The target is a DUF1801 domain-containing protein from the Terrabacteria group, and the binder is a nanobody, a single antibody domain that grips mainly through three loops, CDR1 to CDR3. Residues are numbered sequentially along each chain. Everything here, structures and outcomes alike, was computed from models of the interface; nothing was measured at the bench.

Target sequence: MAGGKPAVTPEHILTGHTPEIVDLANQLRGLVRAAAAELAETAYPVWHAIGYRHPAAGYVCGIFPYADHLKVYFEHGRFLPDPAGVLEGDGQQTRYVRIQDEDELAAKAPALADLVTAGIGFKN

Starting design: QVQLVESGGGLVQAGGSLRLSCGASGTIFSINIMGWYRQASGKQRELVASILGTGATYYADSVKGRFTISRDNAKNTVYLQMNSLKPEDTAVYYCKAFIKTYDISAKYWGQGTQVTVSS

The modelled nanobody sits on a helical surface of the target. From CDR1, Asn32 and Ile33 cover target Ala106, and Ile33 also reaches Glu102 and Leu105. From CDR2, Leu52 and Ala56 rest on target Leu31, Thr54 touches Ala109 and Pro110, and Tyr58 hydrogen-bonds to Asn26. In CDR3, Lys96 forms a salt bridge with target Glu102, while Phe98 lies against Glu102, Asp103 and Ala106. The framework helps too: Tyr37 hydrogen-bonds to target Asp23, which Leu47 also touches. Less comfortably, binder Asp61 sits near target Glu11 and binder Lys64 near target Arg33, each pair sharing a charge.

Each design below edits the best one so far, which we call the parent.

## Design 1: Ser30→Asp + Phe98→Leu

Ser30→Asp + Phe98→Leu binding outlook: likely positive, by a large predicted margin, so this design becomes the parent. Residue 30, in CDR1, has no steady target contact as either Ser or Asp. In CDR3, Phe98 touches target Glu102, Asp103 and Ala106, whereas Leu98 keeps only Asp103. Fewer contacts don't explain a gain, and the two edits can't be separated. Perhaps the smaller Leu simply fits with less crowding.

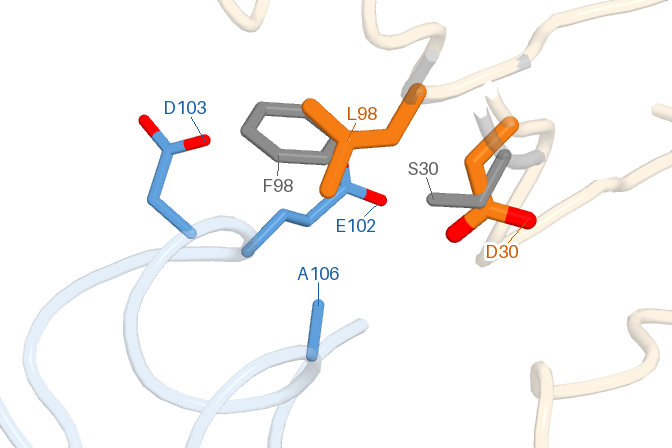
Phe98→Leu and Ser30→Asp, with the old side chains in gray, the new ones in orange, and target residues Glu102, Asp103 and Ala106 in blue. Only one of the repeated predictions is pictured each time, with dashes for its possible hydrogen bonds; the discussion ignores those that don't recur across predictions.

## Design 2: Ser50→Pro + Tyr58→Leu

The Ser50→Pro + Tyr58→Leu variant is predicted to behave as a compromised binder, and the parent stays. Both edits are in CDR2. Pro50 rests on target Gln27, which Ser50 only grazes, and Leu52 now reaches Gln27 as well. Leu58 touches target Asn26 and Arg29, but Tyr58's hydrogen bond to Asn26 is gone. The added contacts evidently don't compensate. Losing the aromatic ring at 58 may be part of the cost, though Pro50 could share the blame.

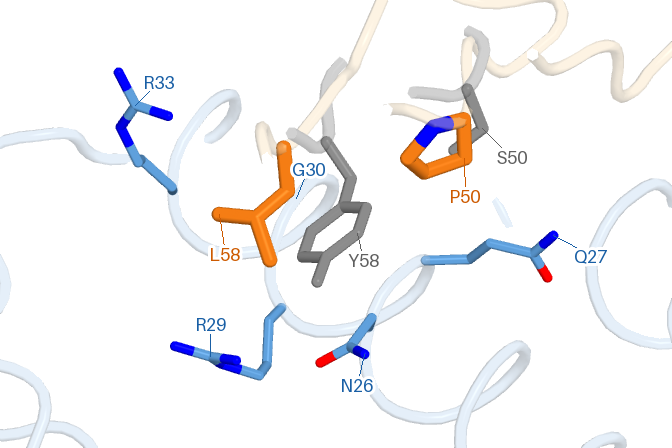
Tyr58→Leu and Ser50→Pro beside target residues Asn26, Gln27, Arg29, Gly30 and Arg33.

## Design 3: Ile33→Ala + Tyr58→Gln

The Ile33→Ala + Tyr58→Gln variant should bind the target far less tightly than the parent, according to the predictions, and it is set aside. In the parent, Ile33 in CDR1 covers target Glu102, Leu105 and Ala106, while Tyr58 in CDR2 contacts Asn26. The model gives no dependable placement for the variant, so its new contacts can't be read. Ala is much smaller than Ile, and Gln has no aromatic ring; either loss could plausibly weaken the interface.

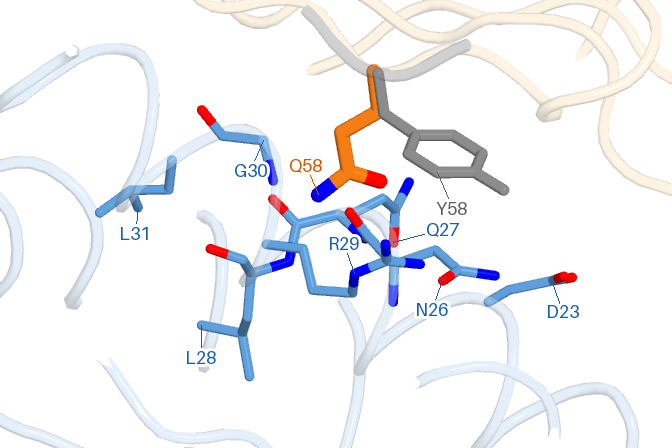
Tyr58→Gln, laid onto the earlier design's pose, near target residues Asp23, Asn26, Gln27, Leu28, Arg29, Gly30 and Leu31.

## Design 4: Leu52→Tyr + Ala56→Phe

Leu52→Tyr + Ala56→Phe binding outlook: likely negative, with a large predicted loss, and the parent is unchanged. These CDR2 residues both rest on target Leu31 in the parent. Each edit brings in a bulky aromatic ring, and the model no longer settles on a trustworthy arrangement. Two large side chains may be too much for a space that Leu and Ala fill together, but the design doesn't show which one matters more.

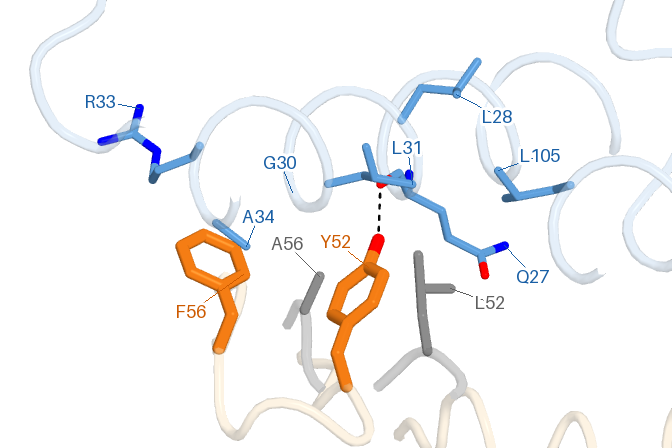
Leu52→Tyr and Ala56→Phe around target residues Gln27, Leu28, Gly30, Leu31, Arg33, Ala34 and Leu105.

## Design 5: Tyr58→Leu + Leu98→Val

The Tyr58→Leu + Leu98→Val variant is predicted to behave as a badly compromised binder, so the parent carries on. Tyr58 supplies the contact and hydrogen bond to target Asn26 from CDR2, and Leu98 touches target Asp103 from CDR3. The variant's own contacts are too uncertain to interpret. Leu58 again lacks an aromatic ring, and Val98 is shorter than Leu, so both ends of the interface may suffer.

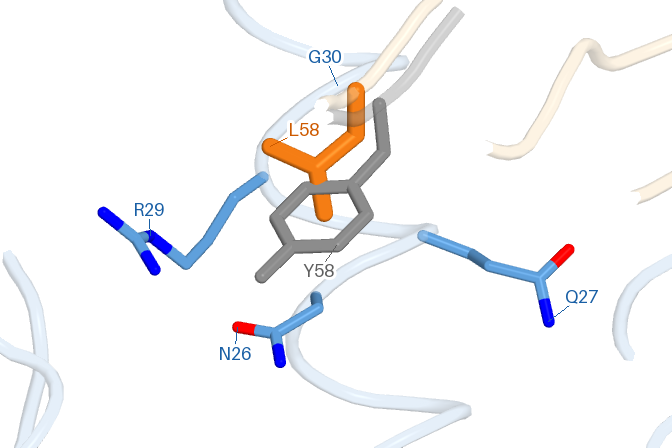
Tyr58→Leu next to target residues Asn26, Gln27, Arg29 and Gly30.

## Design 6: Ser50→Thr + Leu98→Pro

The Ser50→Thr + Leu98→Pro variant should bind the target far less tightly than the parent, again as a prediction, and is not kept. Ser50 in CDR2 only brushes target Gln27, while Leu98 in CDR3 contacts Asp103. No reliable pose emerges for the pair. Pro restricts the backbone, so it may disturb the CDR3 loop, but the effect of Thr50 isn't isolated.

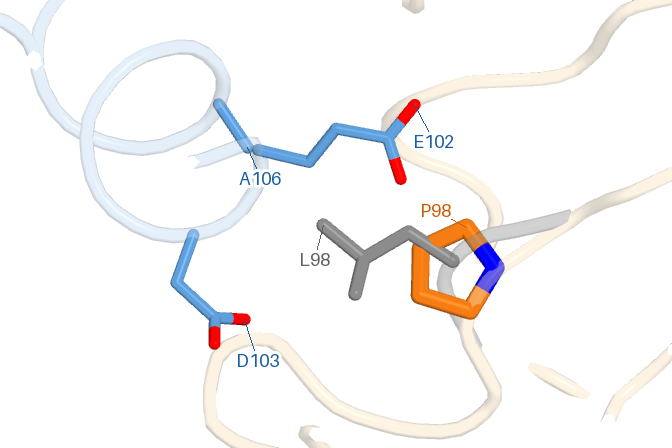
Leu98→Pro, laid onto the earlier design's pose, with target residues Glu102, Asp103 and Ala106.

## Design 7: Ile33→Met

Ile33→Met binding outlook: likely negative, and strongly so in the predictions; the parent stays. This single edit tests CDR1 residue 33 directly. Ile33 touches target Glu102, Leu105 and Ala106, and with Met the model loses confidence in how the chains meet. Met is also hydrophobic, so greasiness alone doesn't seem to be enough. Its longer, more flexible side chain may suit this spot poorly.

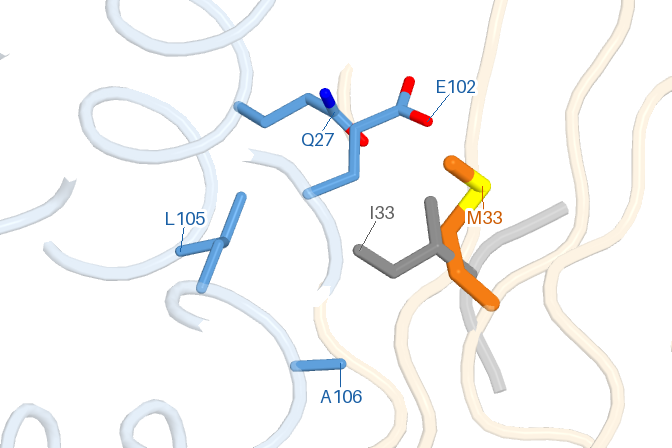
Ile33→Met facing target residues Gln27, Glu102, Leu105 and Ala106.

## Design 8: Tyr58→Trp

The Tyr58→Trp variant is predicted to behave as an improved binder, and it becomes the new parent. In CDR2, Tyr58 both touches and hydrogen-bonds to target Asn26. Trp58 keeps the contact but not the hydrogen bond. A broader aromatic surface may outweigh that lost bond. Because this is the only edit, the predicted gain belongs to residue 58.

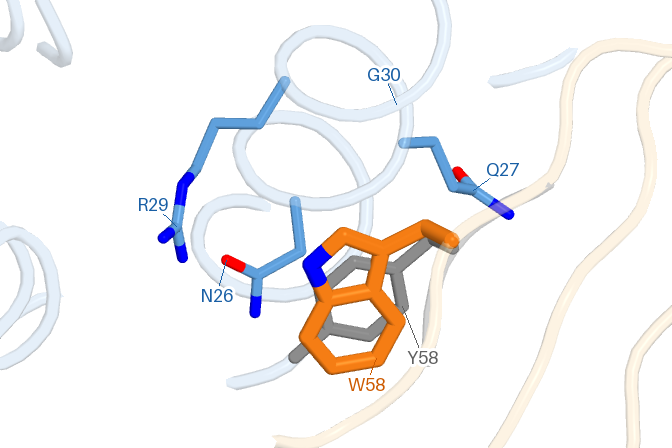
Tyr58→Trp beside target residues Asn26, Gln27, Arg29 and Gly30.

## Design 9: Leu98→Tyr

The Leu98→Tyr variant should bind the target far less tightly than the parent, as predicted, and is dropped. In the current parent, Leu98 in CDR3 touches target Glu102 and Asp103. Tyr98 gives up Glu102, reaches Ala106 and gains a hydrogen bond to Asp103. On paper that looks like a fair trade, so the contacts don't explain the drop. The larger side chain may carry a cost that a contact list misses.

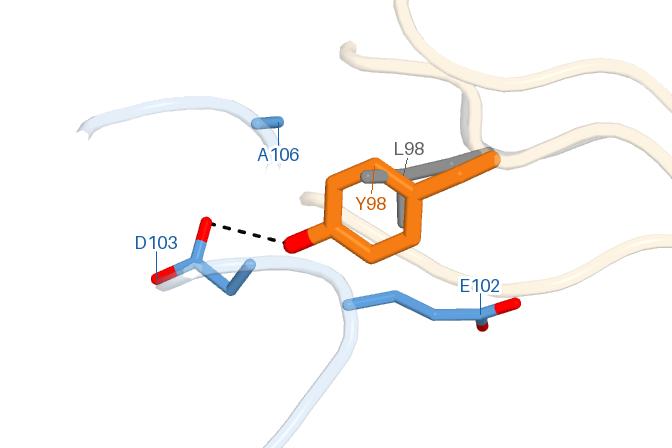
Leu98→Tyr with target residues Glu102, Asp103 and Ala106.

## Design 10: Asn32→Leu + Ser50→Asp

Asn32→Leu + Ser50→Asp binding outlook: likely negative, by a wide predicted margin, leaving the parent in place. Asn32 in CDR1 rests on target Ala106, and Ser50 in CDR2 barely meets Gln27. The variant has no well-defined pose. One edit removes a polar group and the other adds a negative charge, and the result can't be assigned to either.

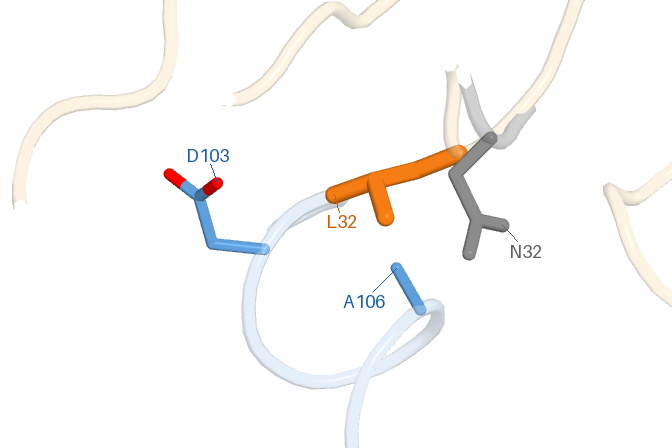
Asn32→Leu, laid onto the earlier design's pose, near target residues Asp103 and Ala106.

## Design 11: Lys96→Glu

The Lys96→Glu variant is predicted to behave as a severely compromised binder, and the parent is retained. Lys96 in CDR3 forms a salt bridge with target Glu102. Glu96 puts a negative charge where the positive one was, so attraction probably turns into repulsion. The model finds no convincing pose for the variant, which fits that reading.

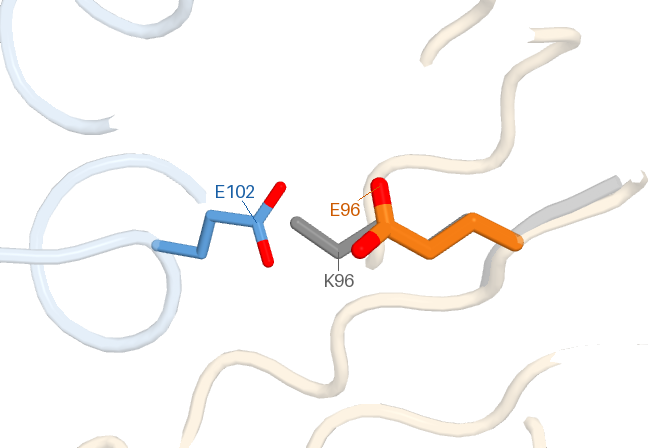
Lys96→Glu, laid onto the earlier design's pose, opposite target residue Glu102.

## Design 12: Asn32→Asp + Leu52→Thr

The Asn32→Asp + Leu52→Thr variant should bind the target far less tightly than the parent, by prediction, so nothing carries forward. Asn32 contacts target Ala106 from CDR1, and Leu52 contacts Leu31 from CDR2. The new arrangement is unresolved. Thr is smaller and more polar than Leu, a likely poor match for target Leu31, though the charge added by Asp32 may also contribute.

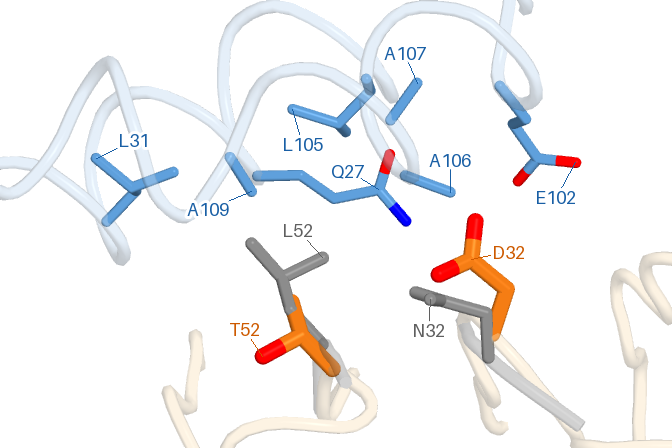
Leu52→Thr and Asn32→Asp, laid onto the earlier design's pose, with target residues Gln27, Leu31, Glu102, Leu105, Ala106, Ala107 and Ala109.

## Design 13: Met34→Val + Thr54→Val

Met34→Val + Thr54→Val binding outlook: likely positive, and this design becomes the parent. Residue 34, in CDR1, has no steady target contact before or after. In CDR2, Val54 touches the same target residues as Thr54, Ala109 and Pro110. Elsewhere, Leu52 gains Gln27 and Leu98 loses Glu102. Val is more hydrophobic than Thr, which may suit Ala109 and Pro110, but Met34→Val could also play a part.

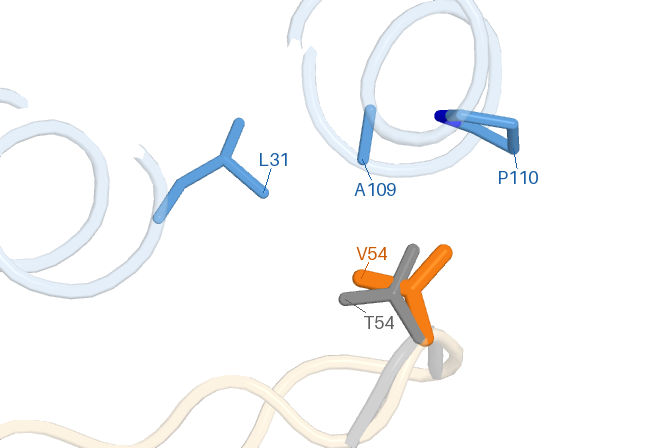
Thr54→Val against target residues Leu31, Ala109 and Pro110.

## Design 14: Ile33→Leu + Ala56→Met

The Ile33→Leu + Ala56→Met variant is predicted to behave as a heavily compromised binder, and the parent stands. Ile33 covers target Glu102, Leu105 and Ala106, while Ala56 sits on Leu31. The variant's pose is too uncertain to compare. Leu has the same size as Ile but a different shape, and Met is far larger than Ala, so a poorer fit at either place is plausible.

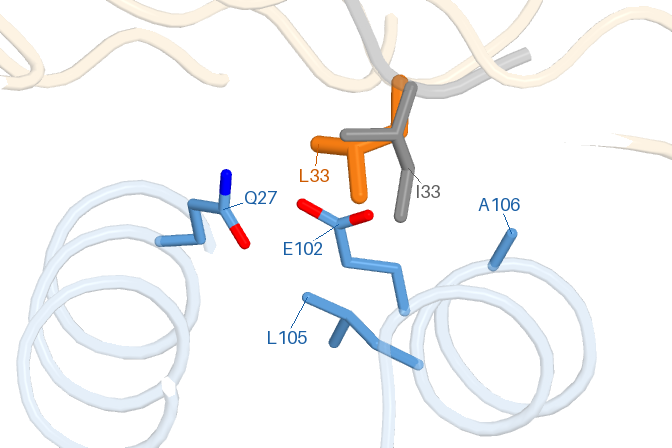
Ile33→Leu near target residues Gln27, Glu102, Leu105 and Ala106.

## Design 15: Thr57→Ser + Leu98→Ile

The Thr57→Ser + Leu98→Ile variant should bind the target far less tightly than the parent, on the computed evidence, and is not adopted. Residue 57 in CDR2 just grazes target Gly30 either way. In CDR3, Leu98 touches Asp103, whereas Ile98 touches Glu102 instead, and Leu52 loses Gln27. The changed branching at 98 may shift the fit, but these modest changes don't fully account for so large a drop.

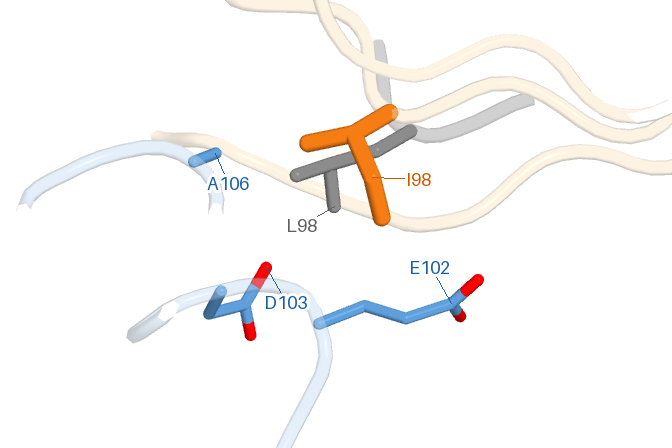
Leu98→Ile with target residues Glu102, Asp103 and Ala106.

## The best design and what this target wants

The overall best is the parent from Design 13. It carries Ser30→Asp, Met34→Val, Thr54→Val, Tyr58→Trp and Phe98→Leu, and is predicted to bind far better than the starting design.

Final design: QVQLVESGGGLVQAGGSLRLSCGASGTIFDINIVGWYRQASGKQRELVASILGVGATWYADSVKGRFTISRDNAKNTVYLQMNSLKPEDTAVYYCKALIKTYDISAKYWGQGTQVTVSS

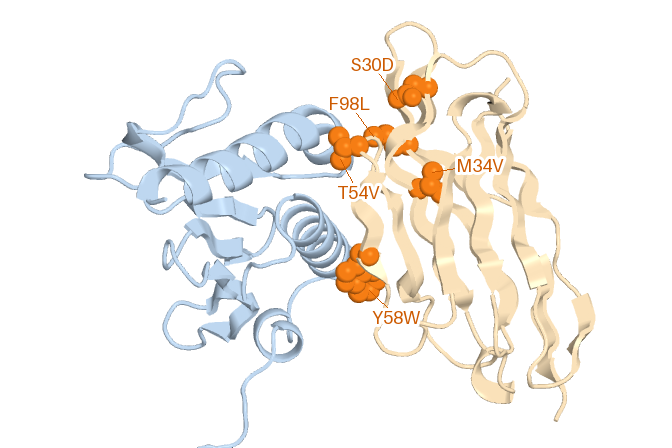
The whole final complex, with the target in pale blue, the binder in pale orange, and the side chains that differ from the start as orange spheres.

The predictions favor a snug nanobody with the right charge in CDR3. The clearest lessons come from single edits. Residue 96 wants a positive charge facing target Glu102, and a negative one should be avoided. Residue 33 wants Ile against Glu102, Leu105 and Ala106; Met fails alone, and Ala and Leu fail in company. Residue 58 wants a large aromatic side chain beside Asn26, with Trp favored over Tyr, while designs carrying Leu or Gln there all fall back.

Residue 98 favors Leu near Asp103. Tyr fails alone, and the designs with Val, Pro or Ile also fail, each with a second edit. The advantage over Phe arrived together with Ser30→Asp, so it is less certain.

Other positions are known only from paired edits. Leu52 and the small Ala56 look worth keeping against target Leu31, as does Asn32 against Ala106. Val54 seems to suit Ala109 and Pro110. Ser50 is best left alone, since every design that changes it does worse. Above all, a longer contact list is no guarantee: in these predictions, fit and charge count for more.